# Side-chain replacements in an antibody Fv against a small secreted fungal protein

The target was a small secreted protein from the family Lasiosphaeriaceae, or possibly one domain of it. The binder was an antibody Fv with a heavy chain (HC) and a light chain (LC), each numbered sequentially.

Target: MFLNPAIVAAFTLASSTFASLTTAADPDQLAKRFDGTCRIIKDSLWHYIVTIPGDGHPGCGGALLDNIRGTGYQPQNWGAGPLSNGGCETSFALPAGSADAVNRGFQAAFGGTAGC

Starting binder: VH: DVQLQESGPSLVKPSQTLSLTCSVTGDSNTFVVWSWIRKFPGNRLEYMGYVLYGGFPFYNPSLKSRISITRDTSKNQYYLDLNSVTTEDTATYYCANTVGDYWGQGTLVTVSA VL: DIVLTQSPATLSVTPGNSVSLSCRASQSVGKHLHWYQQKSHESPRLLIKYISTLNSGIPSRFSGSGSGTDFTLSINSVETEDFGMYFCQQEKSSTETFGGGTKLEIK

Computed backbone of the complex, before any changes:
């Protein structure tokens, strides 16, 4: 089992993995699993408010933006800002019916669901 | 840190427009949802509405024909206009961010002839 | 509108005792339910967000629970600084609403 790390501090190196190990199973990914929240104001466009819970992510929502773009959508009027607990709040607009793309982008970025 | 401050008149006559400003200062002053809330005598809170980062507003339907919430991002200011006020609009008015992590001090507005 | 009904309207308690405050929603709000404290002459202060997440700087004697339409704010071992008004708030719907409040007072 070796896998990636998961996190571990590495690799090692043996085996071990024993791991561990494991199983933690991709420690890096486990450390990245965050569920958010989602509110949608449905007008001619769907206006999203998505929160990323607080562990102080670098870039405050940039990973979400990049991963939504990876689904083929282009968020309009993107805004992002910190929350008091180190989390992040984002606001943006997409075409109607786009909630699955937001959830998939969130999952790709953070491993959890935005719940849109 | 971040500070919010309401400003505007403390006394408004019936039928006039109540206009308030929320000024945001501090190191991280980029909020994406900006709200106005008011507290009536008797401790009842009412959520009036908000404006999103891109300028899209949402208003409490009970106020929809009378309310406007706008922003000026270059000044880090957000505005409330409430038209055709009556004495029932007497309240303490607050600006706040989305879930309410940050609130202004509140400003009492009395509507009286 | 989603109506939030708080009970009791007033709760008298001796410091050191524990209390629970109720908030009931007229329809499901999922996890979009938050709790605020407001003392005289102060702005509201967010205590708990998303049912049970304690906000930064709030003492651990505060906790929240519930699901769907029935929610509870609990204060374990009430201290004299805890007296004041308590409000629940939902933002599940675009029209956000507050409950009518519970006044916590010394007995």

The site lay mainly on target strands bearing T37 to I41, H47, I49, G79 to L83 and E89 to S91, with loop residues such as G36, D43, W78, S84 and N85 around them. Below, binder residues carry HC or LC, and unprefixed residues are the target's.

All structures and binding changes reported here were computed, not measured. A script chose the replacements, and each candidate was compared with its parent, the best design up to that point.

## HC L52->K and HC N97->D

HC L52, in CDR-H2, packed against I41, H47 and I49, while HC N97 had no steady contact. Introducing the pair was predicted to lower binding sharply. No reliable pose emerged. A charge on this largely nonpolar patch was a plausible cause, though the aspartate may have contributed.

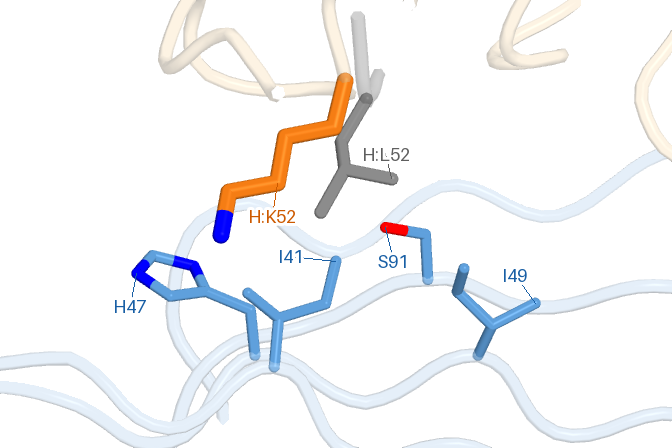
HC L52->K overlaid on the parent's pose by I41, H47, I49 and S91, with the old side chain gray, the new one orange and target residues blue. Dashes in these pictures mark polar contacts in a single prediction; the text follows the consensus of the predictions, so the two can differ.

## HC L52->F and LC Y50->W

HC L52 lay on the same patch, and LC Y50 packed against and hydrogen-bonded to T37. The computed effect was unfavorable. Phenylalanine kept the leucine's contacts and reached S91, but tryptophan lost the T37 bond and HC Y53 left W78. Either the added bulk or the missing hydroxyl could have been responsible.

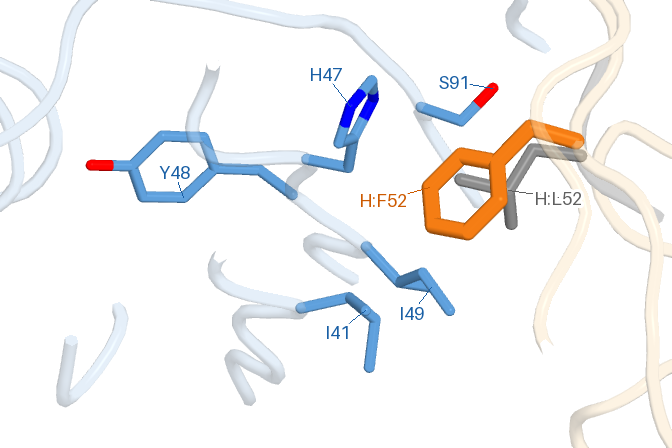
HC L52->F with I41, H47, Y48, I49 and S91.

## HC V32->D and HC D101->E

HC V32, in CDR-H1, rested on G79, A80 and E89 to S91, and HC D101 hydrogen-bonded to S84. Predicted affinity fell far below the parent's. The complex could not be modelled with confidence, probably because a carboxylate was confined next to the acidic E89, although the replacements were not separated.

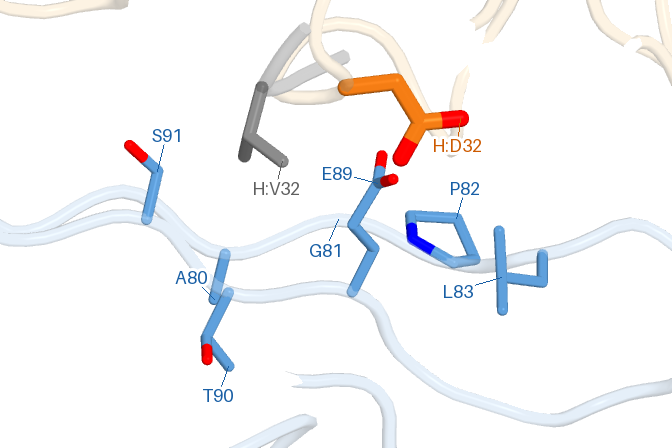
HC V32->D overlaid on the parent's pose by A80 to L83 and E89 to S91.

## HC P57->A and LC S93->D

HC P57 had no steady contact, and LC S93, in CDR-L3, only grazed R39. These replacements were predicted to raise binding, and the candidate became the parent. LC D93 and LC S94 formed backbone hydrogen bonds with R39, LC H32 bonded to the C38 backbone, and HC F56 reached I41. HC A57 stayed clear of the target. Better seating of CDR-L3 along the strand may explain the gain, but neither replacement could be credited alone.

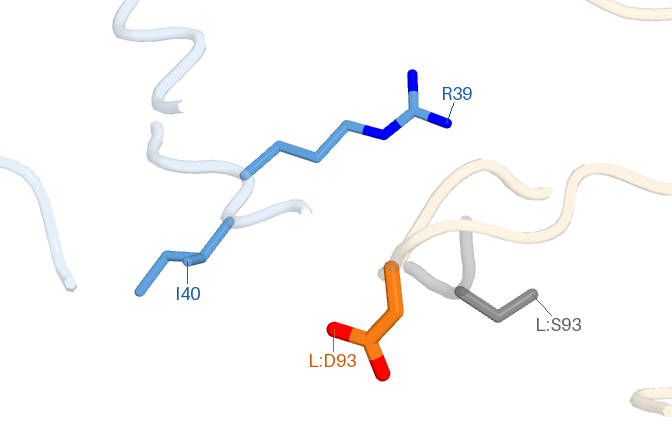
LC S93->D with R39 and I40.

## HC L52->W and LC S94->I

HC L52 now packed on H47 and I49, and LC S94 made a backbone hydrogen bond with R39. The modelled effect was strongly unfavorable. No dependable pose was found. Tryptophan may have overfilled the leucine's space, or the branched isoleucine may have distorted CDR-L3.

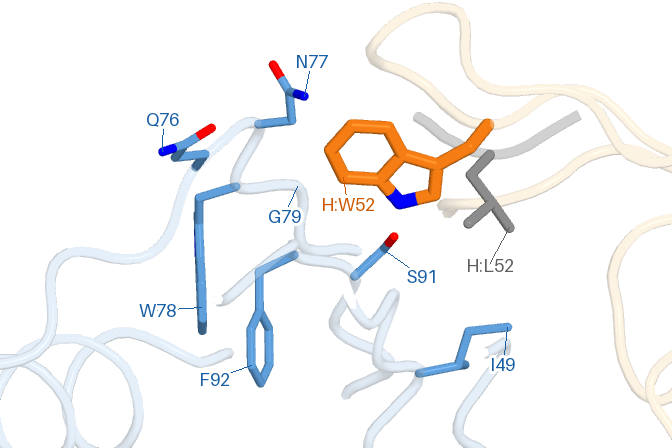
HC L52->W overlaid on the parent's pose by I49, Q76 to G79, S91 and F92.

## HC Y50->W and HC D101->Q

HC Y50 hydrogen-bonded to R39 and packed against R39 and I41, whereas HC D101 now only brushed S84. Expected affinity dropped steeply. The pose was uncertain, and a larger ring without the hydroxyl seemed the likelier cause, given how little the aspartate touched.

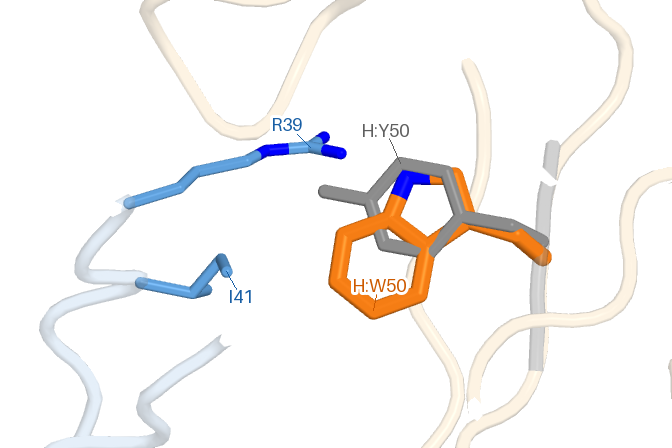
HC Y50->W with R39 and I41.

## HC F58->Y

HC F58 had no steady contact in the parent. Introducing tyrosine was predicted to leave binding essentially intact, and the parent was kept. The new ring packed on I41, and HC Y102 met S84, but these apparently peripheral contacts brought no clear benefit.

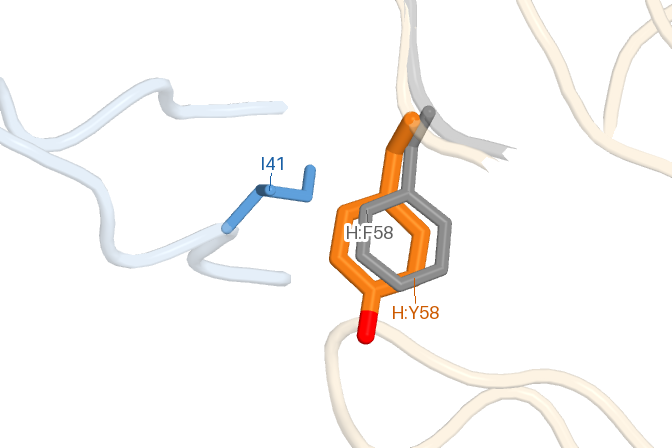
HC F58->Y with I41.

## HC G54->D and LC E91->D

HC G54 lightly touched N77, and LC E91 formed a salt bridge and a backbone hydrogen bond with R39. The pair was computed to be unfavorable. HC D54 hydrogen-bonded to N77, while LC D91 kept the backbone bond without the salt bridge. The bonds from LC K31 to G36 and LC D93 to R39 also disappeared. This loosening, or the loss of a flexible glycine, may have outweighed the new bond.

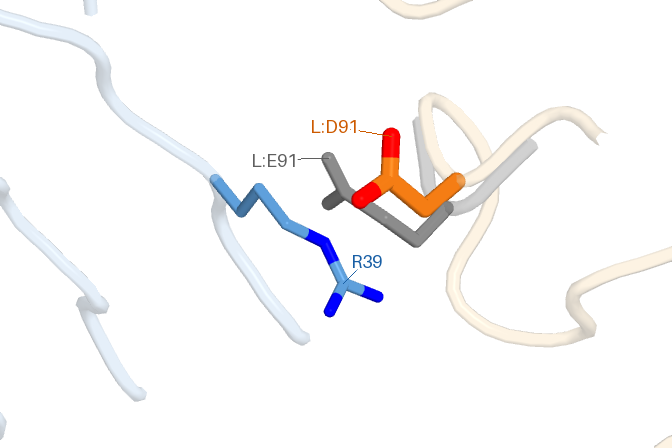
LC E91->D with R39.

## LC K92->E and LC D93->W

LC K92 grazed R39, and LC D93 bonded to it through the backbone. Predicted affinity decreased relative to the parent. The glutamate found no steady partner, the tryptophan scarcely reached R39, and LC K31 lost its bond to G36. The LC had probably shifted on the strand, and extra negative charge near the arginine did not compensate.

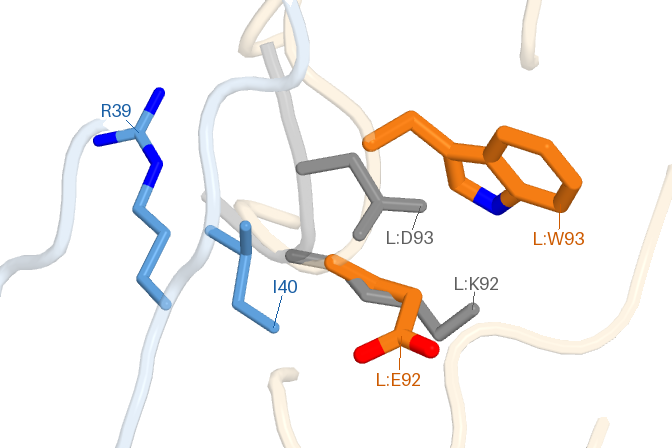
LC D93->W and LC K92->E with R39 and I40.

## HC V32->S and HC L52->G

HC V32 packed on G79, A80, E89 and S91, and HC L52 on H47 and I49. Introducing both replacements was expected to lower binding greatly. No credible pose remained, presumably because the smaller residues stripped nonpolar packing from two parts of the site at once.

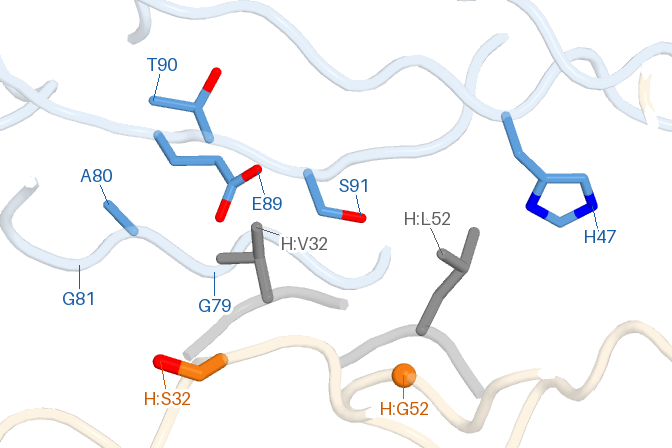
HC V32->S and HC L52->G overlaid on the parent's pose by H47, G79 to G81 and E89 to S91.

## HC T30->E and HC D101->E

HC T30 skimmed A80 and G81, and HC D101 skimmed S84. The pair had no appreciable predicted effect and was not retained. HC E30 remained marginal, and HC E101 hydrogen-bonded to S84. Tolerance of HC D101->E here suggested that HC V32->D had driven the earlier loss.

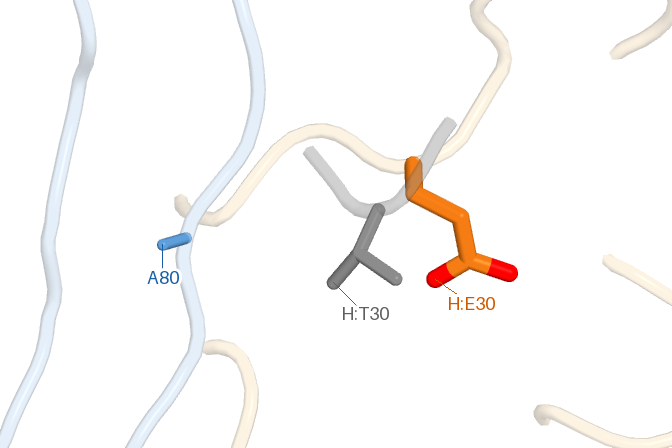
HC T30->E with A80.

## HC T30->P and HC G54->T

HC T30 lay at the edge of A80 and G81, and HC G54 at the edge of N77. Computed affinity was far lower than the parent's. Neither new residue held a contact, HC V32 left G79, and the hydrogen bonds from LC K31 to G36 and LC E91 to R39 were lost. Adding proline and removing glycine both restrict the backbone, so the loops may have changed shape.

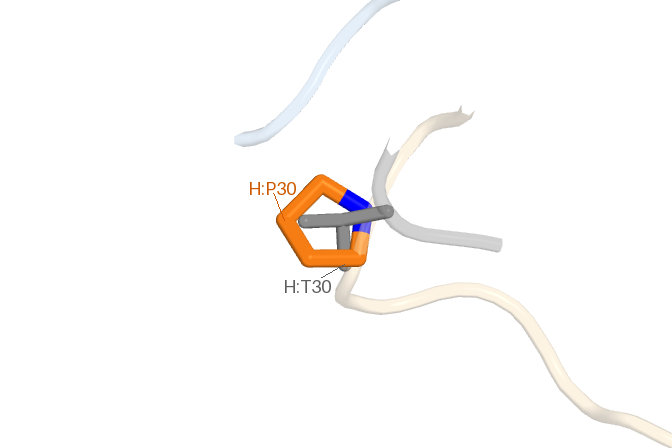
HC T30->P, with the parent overlaid on the new pose and no target residue near enough to draw.

## HC Y50->F and HC F56->S

HC Y50 hydrogen-bonded to R39 and packed on R39 and I41, and HC F56 covered I41, D43 and H47. These replacements were predicted to lower binding. HC F50 kept the packing but lacked the hydroxyl for the bond, and HC S56 only brushed H47. HC F58 came onto H47, apparently without making up for the missing ring.

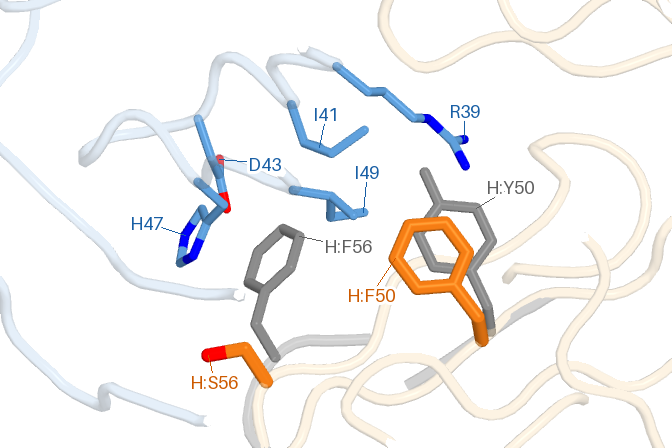
HC Y50->F and HC F56->S with R39, I41, D43, H47 and I49.

## HC F56->N

The ring of HC F56, lying across I41, D43 and H47, was the only side chain changed. The predicted effect was highly unfavorable. The candidate had no trustworthy pose. As with serine, a small polar residue probably could not substitute for broad aromatic packing.

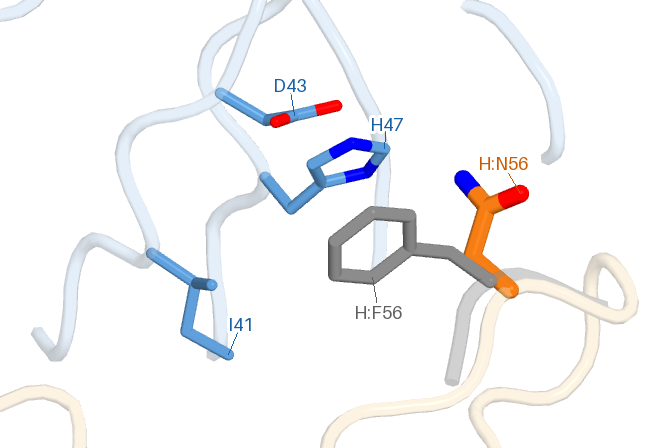
HC F56->N overlaid on the parent's pose by I41, D43 and H47.

## LC D93->L and LC E96->W

LC D93 made a backbone bond with R39, and LC E96 packed against it and formed a salt bridge. Modelled affinity roughly matched that of the parent, which was kept. Both residues lost R39, as did HC Y50, but LC W96 packed on I49 and HC T98 bonded to E89. New nonpolar packing may have offset the lost polar contacts.

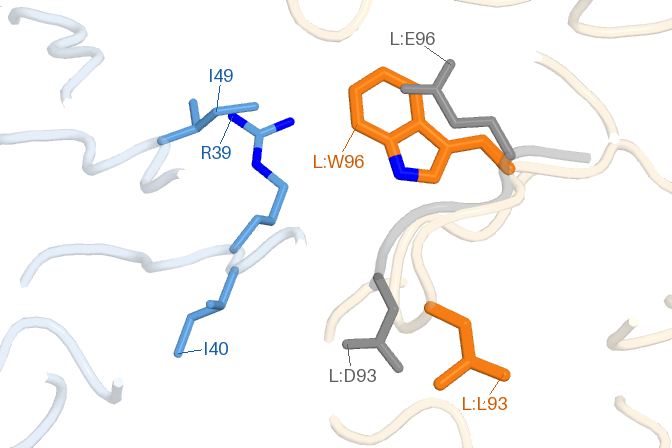
LC E96->W and LC D93->L with R39, I40 and I49.

## LC E91->N

LC E91 held R39 through a salt bridge and a backbone hydrogen bond. Introducing asparagine was predicted to raise binding, and this candidate became the parent. LC N91 kept the backbone bond and packed on R39, while LC S94 traded its R39 bond for packing on I41. The salt bridge was thus dispensable. With LC E96 already pairing with the arginine, a neutral amide may have been easier to bury than glutamate or the aspartate tried earlier.

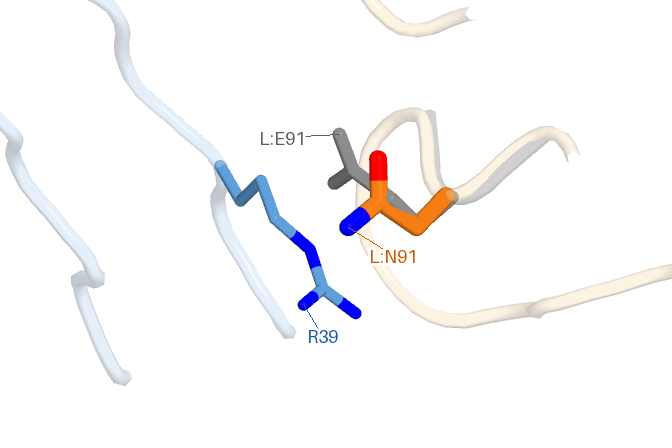
LC E91->N with R39.

## HC N29->G and HC W34->L

HC N29 just touched A80, and HC W34 had no steady contact. The computed effect was favorable, and both replacements were carried forward. Neither new residue engaged the target. In CDR-H3, however, HC V99 and HC G100 gained backbone hydrogen bonds with N85 and S84, respectively, and HC Y102 packed on L83. The gain was probably indirect, through repositioned loops, and could not be assigned to one replacement.

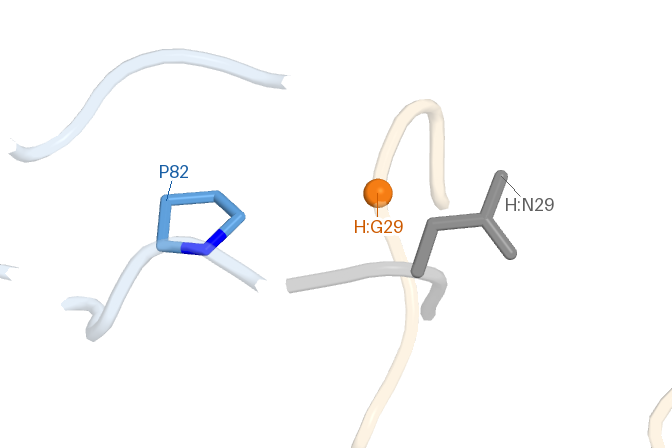
HC N29->G with P82, the parent overlaid on the new pose.

## HC T30->I and HC Y102->W

HC T30 grazed A80 and G81, while HC Y102 packed on L83 and S84 and hydrogen-bonded to the S84 backbone. Expected affinity declined relative to the parent. HC W102 extended to P82 but lost the bond, and HC I30 made no steady contact. HC D101 engaged S84, but HC V32 left G79, HC F56 left I41, and HC N97 lost a bond to E89. Local gains seemed to have cost fit elsewhere.

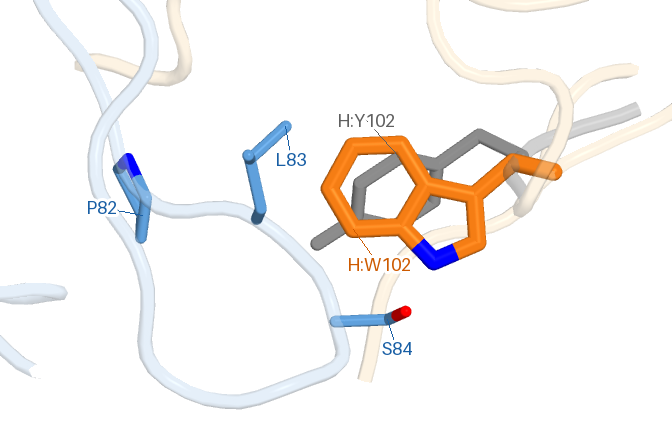
HC Y102->W with P82, L83 and S84.

## Best design

The best design carried HC N29->G, HC W34->L, HC P57->A, LC E91->N and LC S93->D. Its interface was modelled with confidence, and its predicted binding was far better than the starting binder's.

Sequence: VH: DVQLQESGPSLVKPSQTLSLTCSVTGDSGTFVVLSWIRKFPGNRLEYMGYVLYGGFAFYNPSLKSRISITRDTSKNQYYLDLNSVTTEDTATYYCANTVGDYWGQGTLVTVSA VL: DIVLTQSPATLSVTPGNSVSLSCRASQSVGKHLHWYQQKSHESPRLLIKYISTLNSGIPSRFSGSGSGTDFTLSINSVETEDFGMYFCQQNKDSTETFGGGTKLEIK

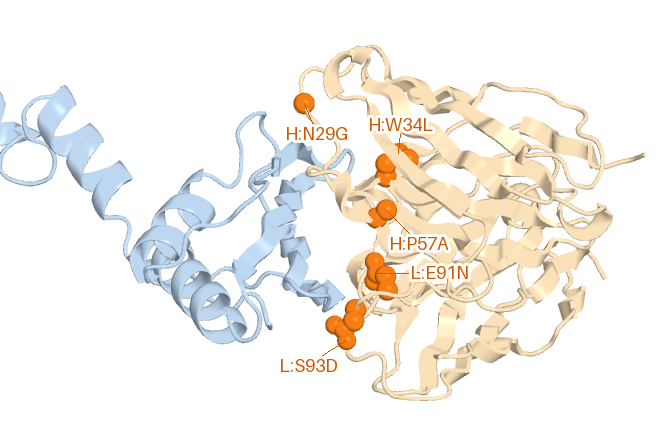
The whole final complex, with the target pale blue, the binder pale orange and side chains that differ from the start as orange spheres.

## What the target wants from a binder

The predictions favored nonpolar side chains of the right size on the strands: valine at HC 32 against G79, A80 and E89 to S91, leucine at HC 52 on H47 and I49, and phenylalanine at HC 56 across I41, D43 and H47. Tyrosines at HC 50, LC 50 and HC 102 combined packing with hydrogen bonds to R39, T37 and S84, respectively. Of all these positions, only HC 56 was tested alone.

At R39, the models favored backbone hydrogen bonds from CDR-L3 and a neutral asparagine at LC 91. The LC E96 salt bridge remained, though a candidate with tryptophan there fared about as well. The L83 to N85 segment suited backbone bonds from CDR-H3, which appeared after replacements outside the interface.

The predictions argued against charged or small polar residues at the nonpolar anchors, resizing HC L52, exchanging the interface tyrosines for tryptophan, and, less certainly, restricting the backbone at HC 30 and HC 54. Extra contacts at the rim were not enough by themselves to improve predicted binding.